A nanobody against an HPr kinase/phosphorylase domain protein

The target was an HPr kinase/phosphorylase C-terminal domain-containing protein from Bacillota: MLQLHSSLIDFQGQGLMFLGPSGIGKTTQAELWNRYRDALIINGDIVFVQEKEDCFLGWGTPWHGSSPYCENASVPVKALVVLKQAPENSIRELTGFEKVTAVSNSVFYPQWLENGMELCLETLDHLLTRLPVYELRCRPDEEAVKLTEETIFH

The starting binder was a 125-residue nanobody: QVQLQESGGGLVQPGGSLRLSCAASGFPGRFFSMGWFRQAPGKEREFVAASILRGRWTNYADSVKGRFTISTDNAKNTVYLQMNSLNSGDTAVYYCAASKNFLNLGPDPEEYDYWGQGTQVTVSS

Here is the predicted structure of the unmutated complex.
């Protein structure tokens, strides 16, 4: 699994992850989606991402393997959203090096596990290849939620 | 100890092509960030290209995008810069650089920890 410093919501069976440095508003954004869109908050601080053949499953806890109901404890990730604070709301899709940099800064790398680094980087490469990543410059308000919803879930 | 050795510089006609090589040694791991920078006389050092994850992800300066290609030969621990459609604005000393942050694709020379000696590229009119 890939471990990210992120919040995760479940919106109508599809996962949205909010990324950024500590204090940028990852949990706040998750709470706004809960308030204004009834999204379920899976976790506010750390997300575990499991690569599957057709999707990436987001989990709020690393201990899923003893249960056959992984679908009830996880959500397929639809997109990642990197947060920036700004007086005006705007959103754009990241590509190339901006996409790589934005996501890689939020990953926890397994320094103590000799084969763990290779697996981590392979999963990260696959995630960056297959999932869209957006930059949301925002205030913590409903307009930011609406803009993000229209961009990602239209 | 990390060492970078550039080669392949020289004189070339406008519209011509040249391939630079940078042999790398002494890296403590299998993953590293490698880049190319250039500096013309009287100008600031300028980002050209970078590569991570053994060539899986790359970044190019706008001035060279579509003309230059960064690539790797993992068996030789060598990074290449293929330069096509060269013009007089490409005349510079080209430096190979590497970063301890093996996921660095950025254009900031301050983010690169190791540097080669440089190789001269001259596009003659």
């Amino acid at each position: 699994m890939l471990q990210l410093h992120s919040s995760l919501i479940d919106f109508q069976g599809q996962g949205l992850m909010f990324l950024g440095p500590s204090g940028i508003g990852k949990t706040t954004q998750a709470e706004l989606w809960n308030r204004y869109r009834d999204a379920l908050i899976i976790n506010g601080d750390i997300v575990f991402v499991q690569e599957k053949e057709d999707c990436f499953l987001g989990w709020g806890t690393p201990w899923h393997g003893s249960s056959p109901y992984c679908e009830n404890a996880s959500v397929p990730v639809k997109a990642l959203v990197v947060l920036k604070q700004a007086p005006e709301n705007s959103i754009r899709e990241l590509t190339g090096f901006e996409k790589v940099t934005a996501v890689s800064n939020s990953v926890f790398y397994p320094q103590w596990l000799e084969n763990g680094m290779e697996l981590c980087l392979e999963t990260l490469d696959h995630l960056l290849t297959r999932l869209p990543v957006y930059e949301l410059r925002c205030r913590p308000d409903e307009e930011a939620v609406k803009l993000t919803e229209e961009t990602i879930f239209h | 100890q990390v060492q970078l050795q550039e080669s392949g510089g020289g004189l070339v006609q406008p519209g011509g092509s040249l391939r630079l090589s940078c042999a790398a040694s002494g890296f403590p791991g299998r993953f590293f960030s490698m880049g190319w920078f250039r500096q013309a006389p009287g100008k600031e050092r300028e980002f050209v290209a970078a590569s991570i994850l053994r060539g899986r992800w790359t970044n190019y300066a706008d001035s060279v995008k579509g003309r230059f290609t960064i690539s790797t030969d993992n068996a030789k621990n060598t990074v290449y810069l293929q330069m096509n459609s060269l013009n007089s604005g490409d005349t510079a000393v080209y430096y190979c650089a590497a970063s301890k942050n093996f996921l660095n694709l950025g254009p900031d020379p301050e983010e690169y920890d190791y540097w080669g000696q440089g190789t001269q590229v001259t596009v003659s009119s």

The site was mostly helical. The target offered a hydrophobic surface of Phe97, Val100, Met117, Leu121 and Leu128, with the acidic Glu118 and Asp125 alongside and Asn105 and Tyr109 in a loop. Numbering runs sequentially along each chain and follows no antibody scheme. All structures and binding effects here were predicted; none were measured. Each mutant was made from the best design so far, the baseline.

The first mutant combined F102Q and L105R in CDR3, and it was predicted to bind far worse than the starting design. The binder's Phe102 had rested against target Met117 and Leu121, and its Leu105 against Phe97 and Val100. The mutant could not be placed reliably on the target. Putting polar and charged groups against those greasy patches was the likely cost, though neither swap could be blamed alone.

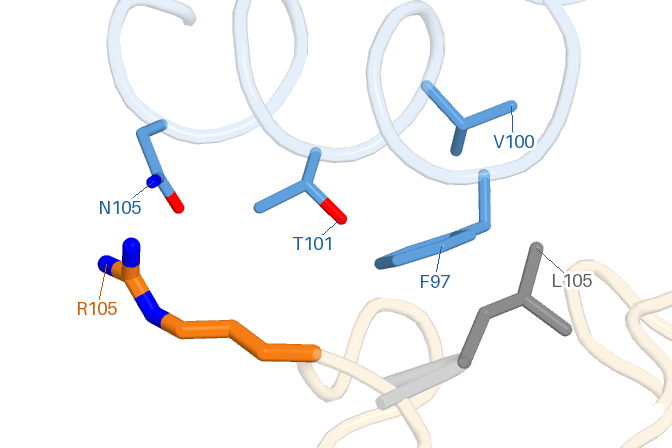
L105R laid onto the earlier design's pose, with the old side chain gray, the new one orange, and target Phe97, Val100, Thr101 and Asn105 blue. Here and below, any dashes link polar atoms that lie close in one sampled model; some don't hold up in repeat predictions, and the text doesn't count them.

Against the baseline, L103K was predicted to leave a far poorer binder. Leu103 in CDR3 had nestled among target Ser104, Tyr109 and Leu121, and with lysine no dependable binding geometry emerged. Presumably the charge would have had to shed water in a spot where none of those neighbours could neutralize it.

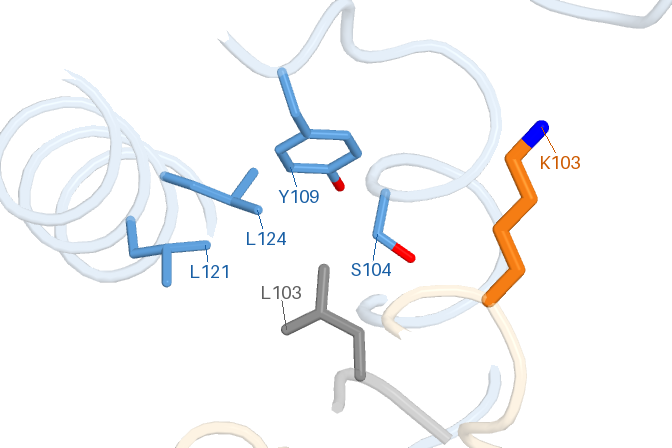
L103K laid onto the earlier design's pose, beside target Ser104, Tyr109, Leu121 and Leu124.

Where I52F and L53I were made together in CDR2, computed affinity fell steeply. The binder's Ile52 had only grazed target Val100, while its Leu53 lay against Leu121. The mutant's placement was uncertain. A bulky ring at 52 or a branch nearer the backbone at 53 might have distorted the loop, but this pair could not separate the two.

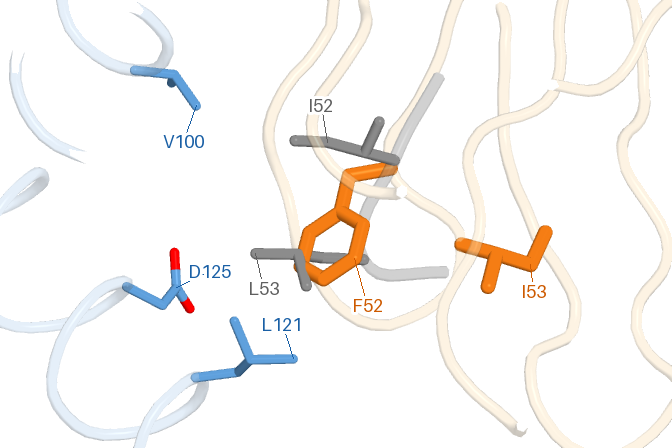
I52F and L53I with target Val100, Leu121 and Asp125.

The expected effect of R56I on affinity was strongly detrimental. Arg56 in CDR2 had leaned on target Asp125 and formed a salt bridge with it, whereas the mutant gave no convincing complex. Isoleucine has nothing to offer a carboxylate, so the lost charge pair was the probable cause.

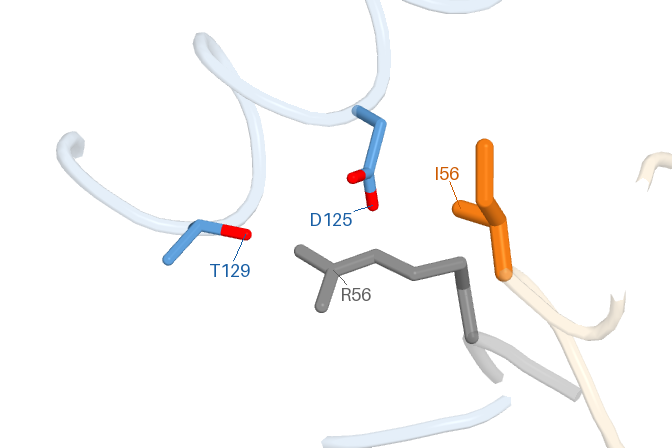
R56I with target Asp125 and Thr129.

F31L was tried next, and modelled binding dropped. Phe31 in CDR1 had spanned target Glu118 and Leu121, but leucine reached only Leu121. Being hydrophobic was apparently not enough here without the contact to Glu118.

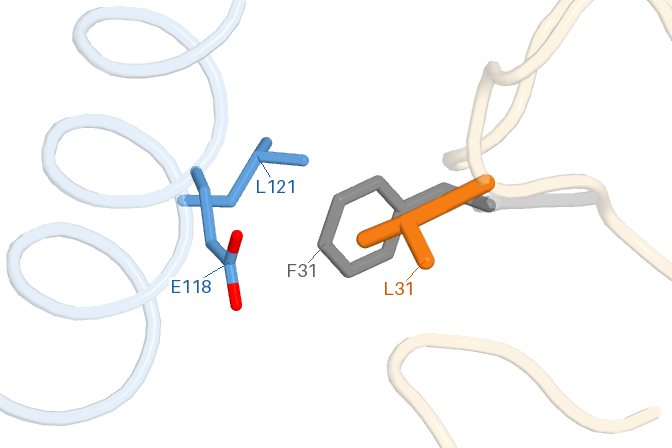
F31L with target Glu118 and Leu121.

As for the L103Y mutant, it was predicted to bind worse. The tyrosine stayed against target Ser104 and added packing and a hydrogen bond with Asn105, but gave up leucine's contacts with Tyr109 and Leu121. The new polar bond seemed not to repay the lost hydrophobic burial, and the starting design remained the baseline.

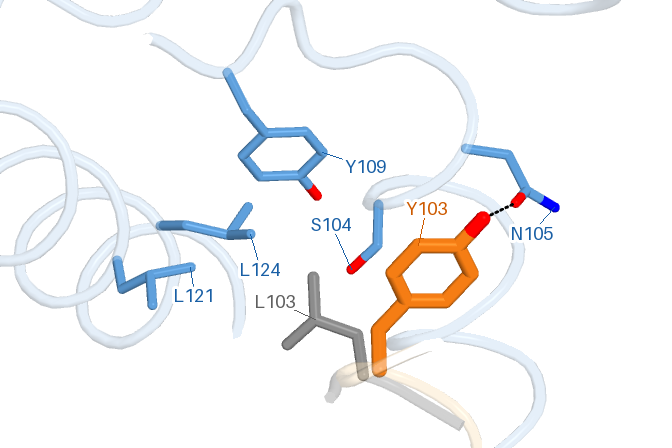
L103Y with target Ser104, Asn105, Tyr109, Leu121 and Leu124.

Compared with that baseline, G29V with F102P was predicted to make a better binder. Position 29 in CDR1 had no lasting target contact as either glycine or valine. In CDR3, Pro102 kept the phenylalanine's partners, target Met117 and Leu121, and added Tyr109. Elsewhere on the binder, Arg30 gained a salt bridge to target Glu114, Phe31 met the same glutamate, and Trp57 reached target Gly96. Both swaps restrict the backbone and may have steadied their loops, so the credit belonged to the pair. Both were carried forward.

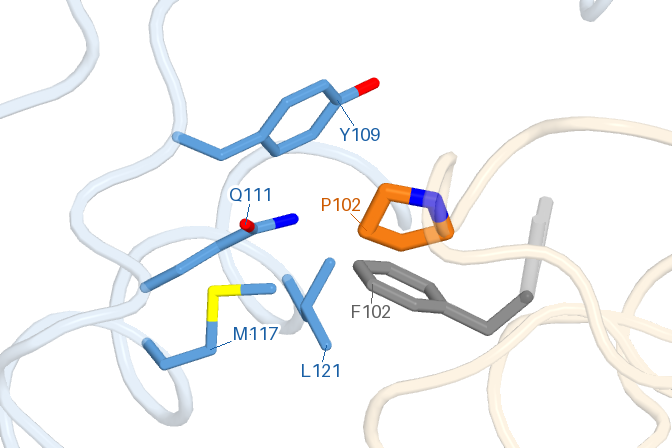
F102P with target Tyr109, Gln111, Met117 and Leu121.

When R30S was made on this new baseline, predicted affinity plunged. Arg30 in CDR1 had formed salt bridges with target Glu114 and Glu118 while lying along the latter. With serine, the nanobody found no well-defined position, probably because a short, neutral side chain supplied neither the reach nor the charge.

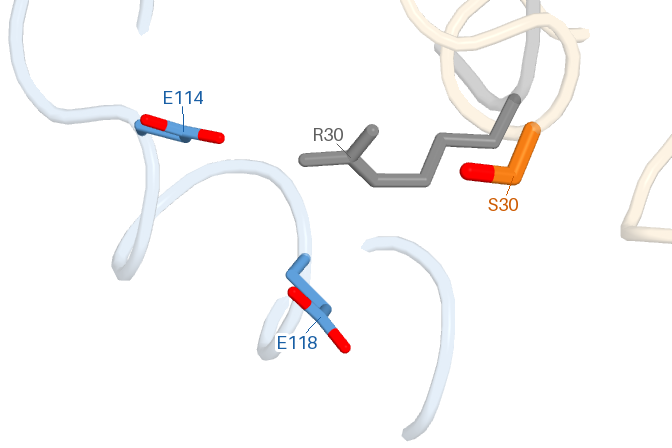
R30S with target Glu114 and Glu118.

The computed effect of I52V was beneficial. In the baseline, the binder's Ile52 had come to press against target Val100, and valine, one carbon smaller, merely brushed it. Less contact did not itself explain the gain, though the smaller residue may have eased crowding. Val52 joined the baseline.

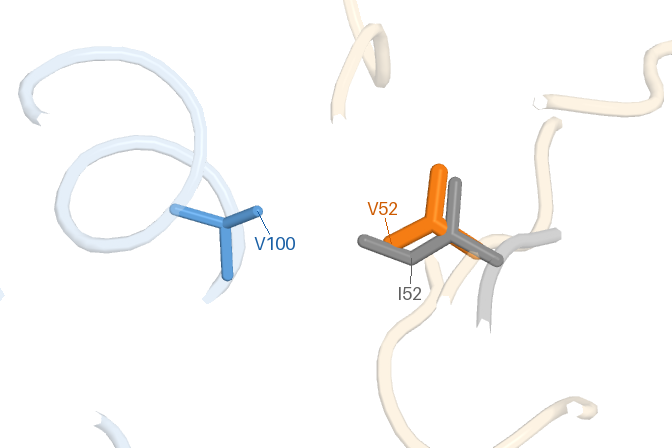
I52V with target Val100.

Next came N101S, and binding weakened in the model. Asn101 in CDR3 had been hydrogen-bonded to target Asn105, whereas serine made no persistent contact. A hydroxyl can form such bonds too, but this one was probably held too far away.

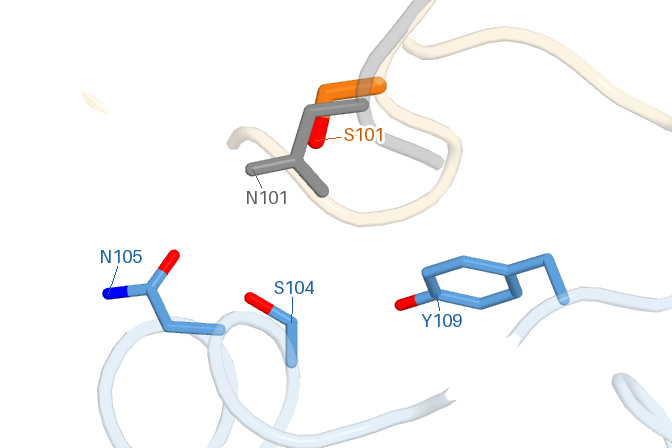
N101S with target Ser104, Asn105 and Tyr109.

For the F31Q mutant, the prediction was tighter binding. The binder's Phe31 had by then been touching target Glu114, Met117, Glu118 and Leu121. Glutamine let go of Glu114, kept the others and added a hydrogen bond to Glu118. The binder's Trp57 and Pro102 picked up contacts with target Thr129 and Leu121 respectively, the latter having lapsed in the baseline, while Arg30 lost its bridge to Glu114. Together with the leucine result, this suggested that engaging Glu118 mattered more at 31 than having a ring. Gln31 was kept.

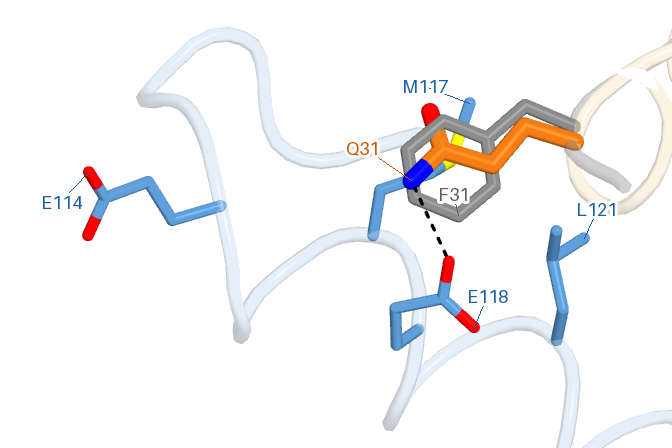
F31Q with target Glu114, Met117, Glu118 and Leu121.

Against the updated baseline, F32Y with L53I was predicted to leave binding about the same. Neither ring at 32 in CDR1 engaged the target consistently, and Ile53 sat against target Leu121 and Asp125 just as leucine had. The binder's Gln31 lost its contact with Leu121. Neither swap was kept. The tolerance of isoleucine here hinted that Phe52 had been the trouble in the earlier CDR2 pair, although the backgrounds differed.

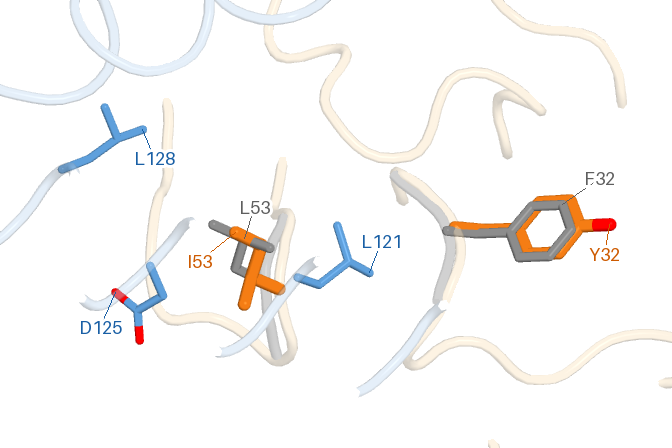
F32Y and L53I with target Leu121, Asp125 and Leu128.

Where R30H was made, expected affinity slipped. Histidine hydrogen-bonded to target Glu118 in place of arginine's salt bridge and packing. The binder's Gln31 also lost its hold on Glu118, and its Asn101 lost the bond to Asn105, although Arg56 gained one to target Thr129. Shorter and mostly uncharged, histidine appeared to be only a partial substitute.

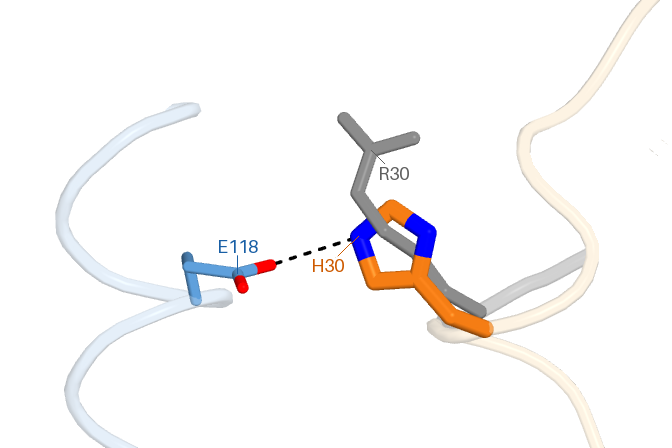
R30H with target Glu118.

The predicted effect of N59D with N101F was severely detrimental. In CDR2, Asp59 lay against target Phe97 as asparagine had, while Phe101 in CDR3 traded the hydrogen bond to Asn105 for contact with Tyr109. Other binder residues shifted: Val52 met target Phe97, Leu53 met Val100 and Leu124, and Leu103 came away from Val100. A charge beside a hydrophobic ring, the missing hydrogen bond, or both could have outweighed the added packing.

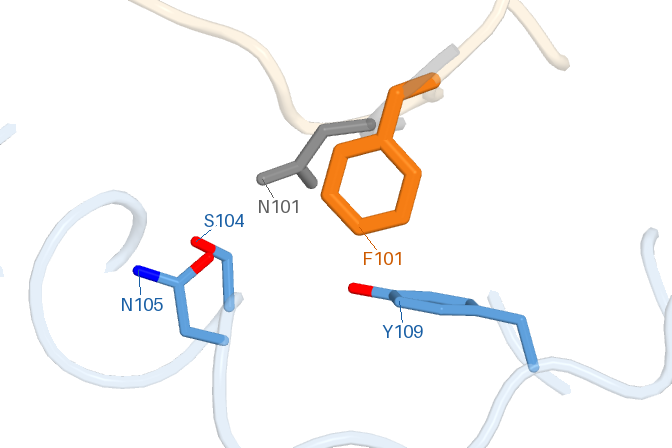
N101F with target Ser104, Asn105 and Tyr109.

R30D was tried, and modelled binding fell sharply. Arginine's salt bridge to target Glu118 was gone, and aspartate only skimmed Leu121. The binder's Gln31 lost both its packing and its hydrogen bond with Glu118, and Trp57 parted from target Thr129. Repulsion between the carboxylates plausibly added to the loss of positive charge already seen with serine and histidine.

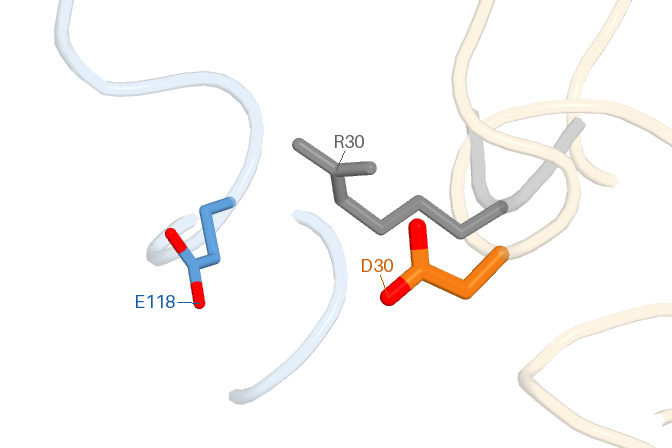
R30D with target Glu118.

The best design overall carried G29V, F31Q, I52V and F102P, and was predicted to bind far better than the start, with a confidently modelled interface. Its sequence was: QVQLQESGGGLVQPGGSLRLSCAASGFPVRQFSMGWFRQAPGKEREFVAASVLRGRWTNYADSVKGRFTISTDNAKNTVYLQMNSLNSGDTAVYYCAASKNPLNLGPDPEEYDYWGQGTQVTVSS

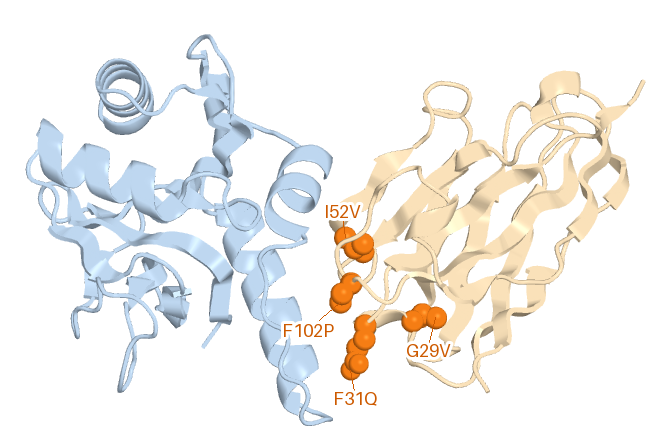
The whole final complex, with the target pale blue, the binder pale orange and the side chains that differ from the start as orange spheres.

The predictions favored a binder that covered the target's hydrophobic surface and met its acids with long, positive side chains: Arg30 for Glu118 and Arg56 for Asp125. Amides suited the polar partners, with the binder's Gln31 bonding to Glu118 and its Asn101 to Asn105. In CDR3, compact nonpolar residues did the covering: Pro102 on target Tyr109 and Leu121, Leu103 on Val100 and Ser104, and Leu105 on Phe97 and Val100. Proline's benefit was seen only alongside Val29. In CDR2, a small valine was preferred at 52, and either leucine or isoleucine seemed acceptable at 53. Trp57, never varied, spread over target Gly96, Lys99, Val100, Leu128 and Thr129 and hydrogen-bonded to Asp125, while Asn59 lay on Phe97.

The predictions argued against giving up either arginine, putting leucine at 31, shortening Asn101, or placing lysine or tyrosine at 103. On the weaker evidence of paired swaps, they also disfavored charge at 59 or 105, glutamine at 102, and phenylalanine at 52 or 101.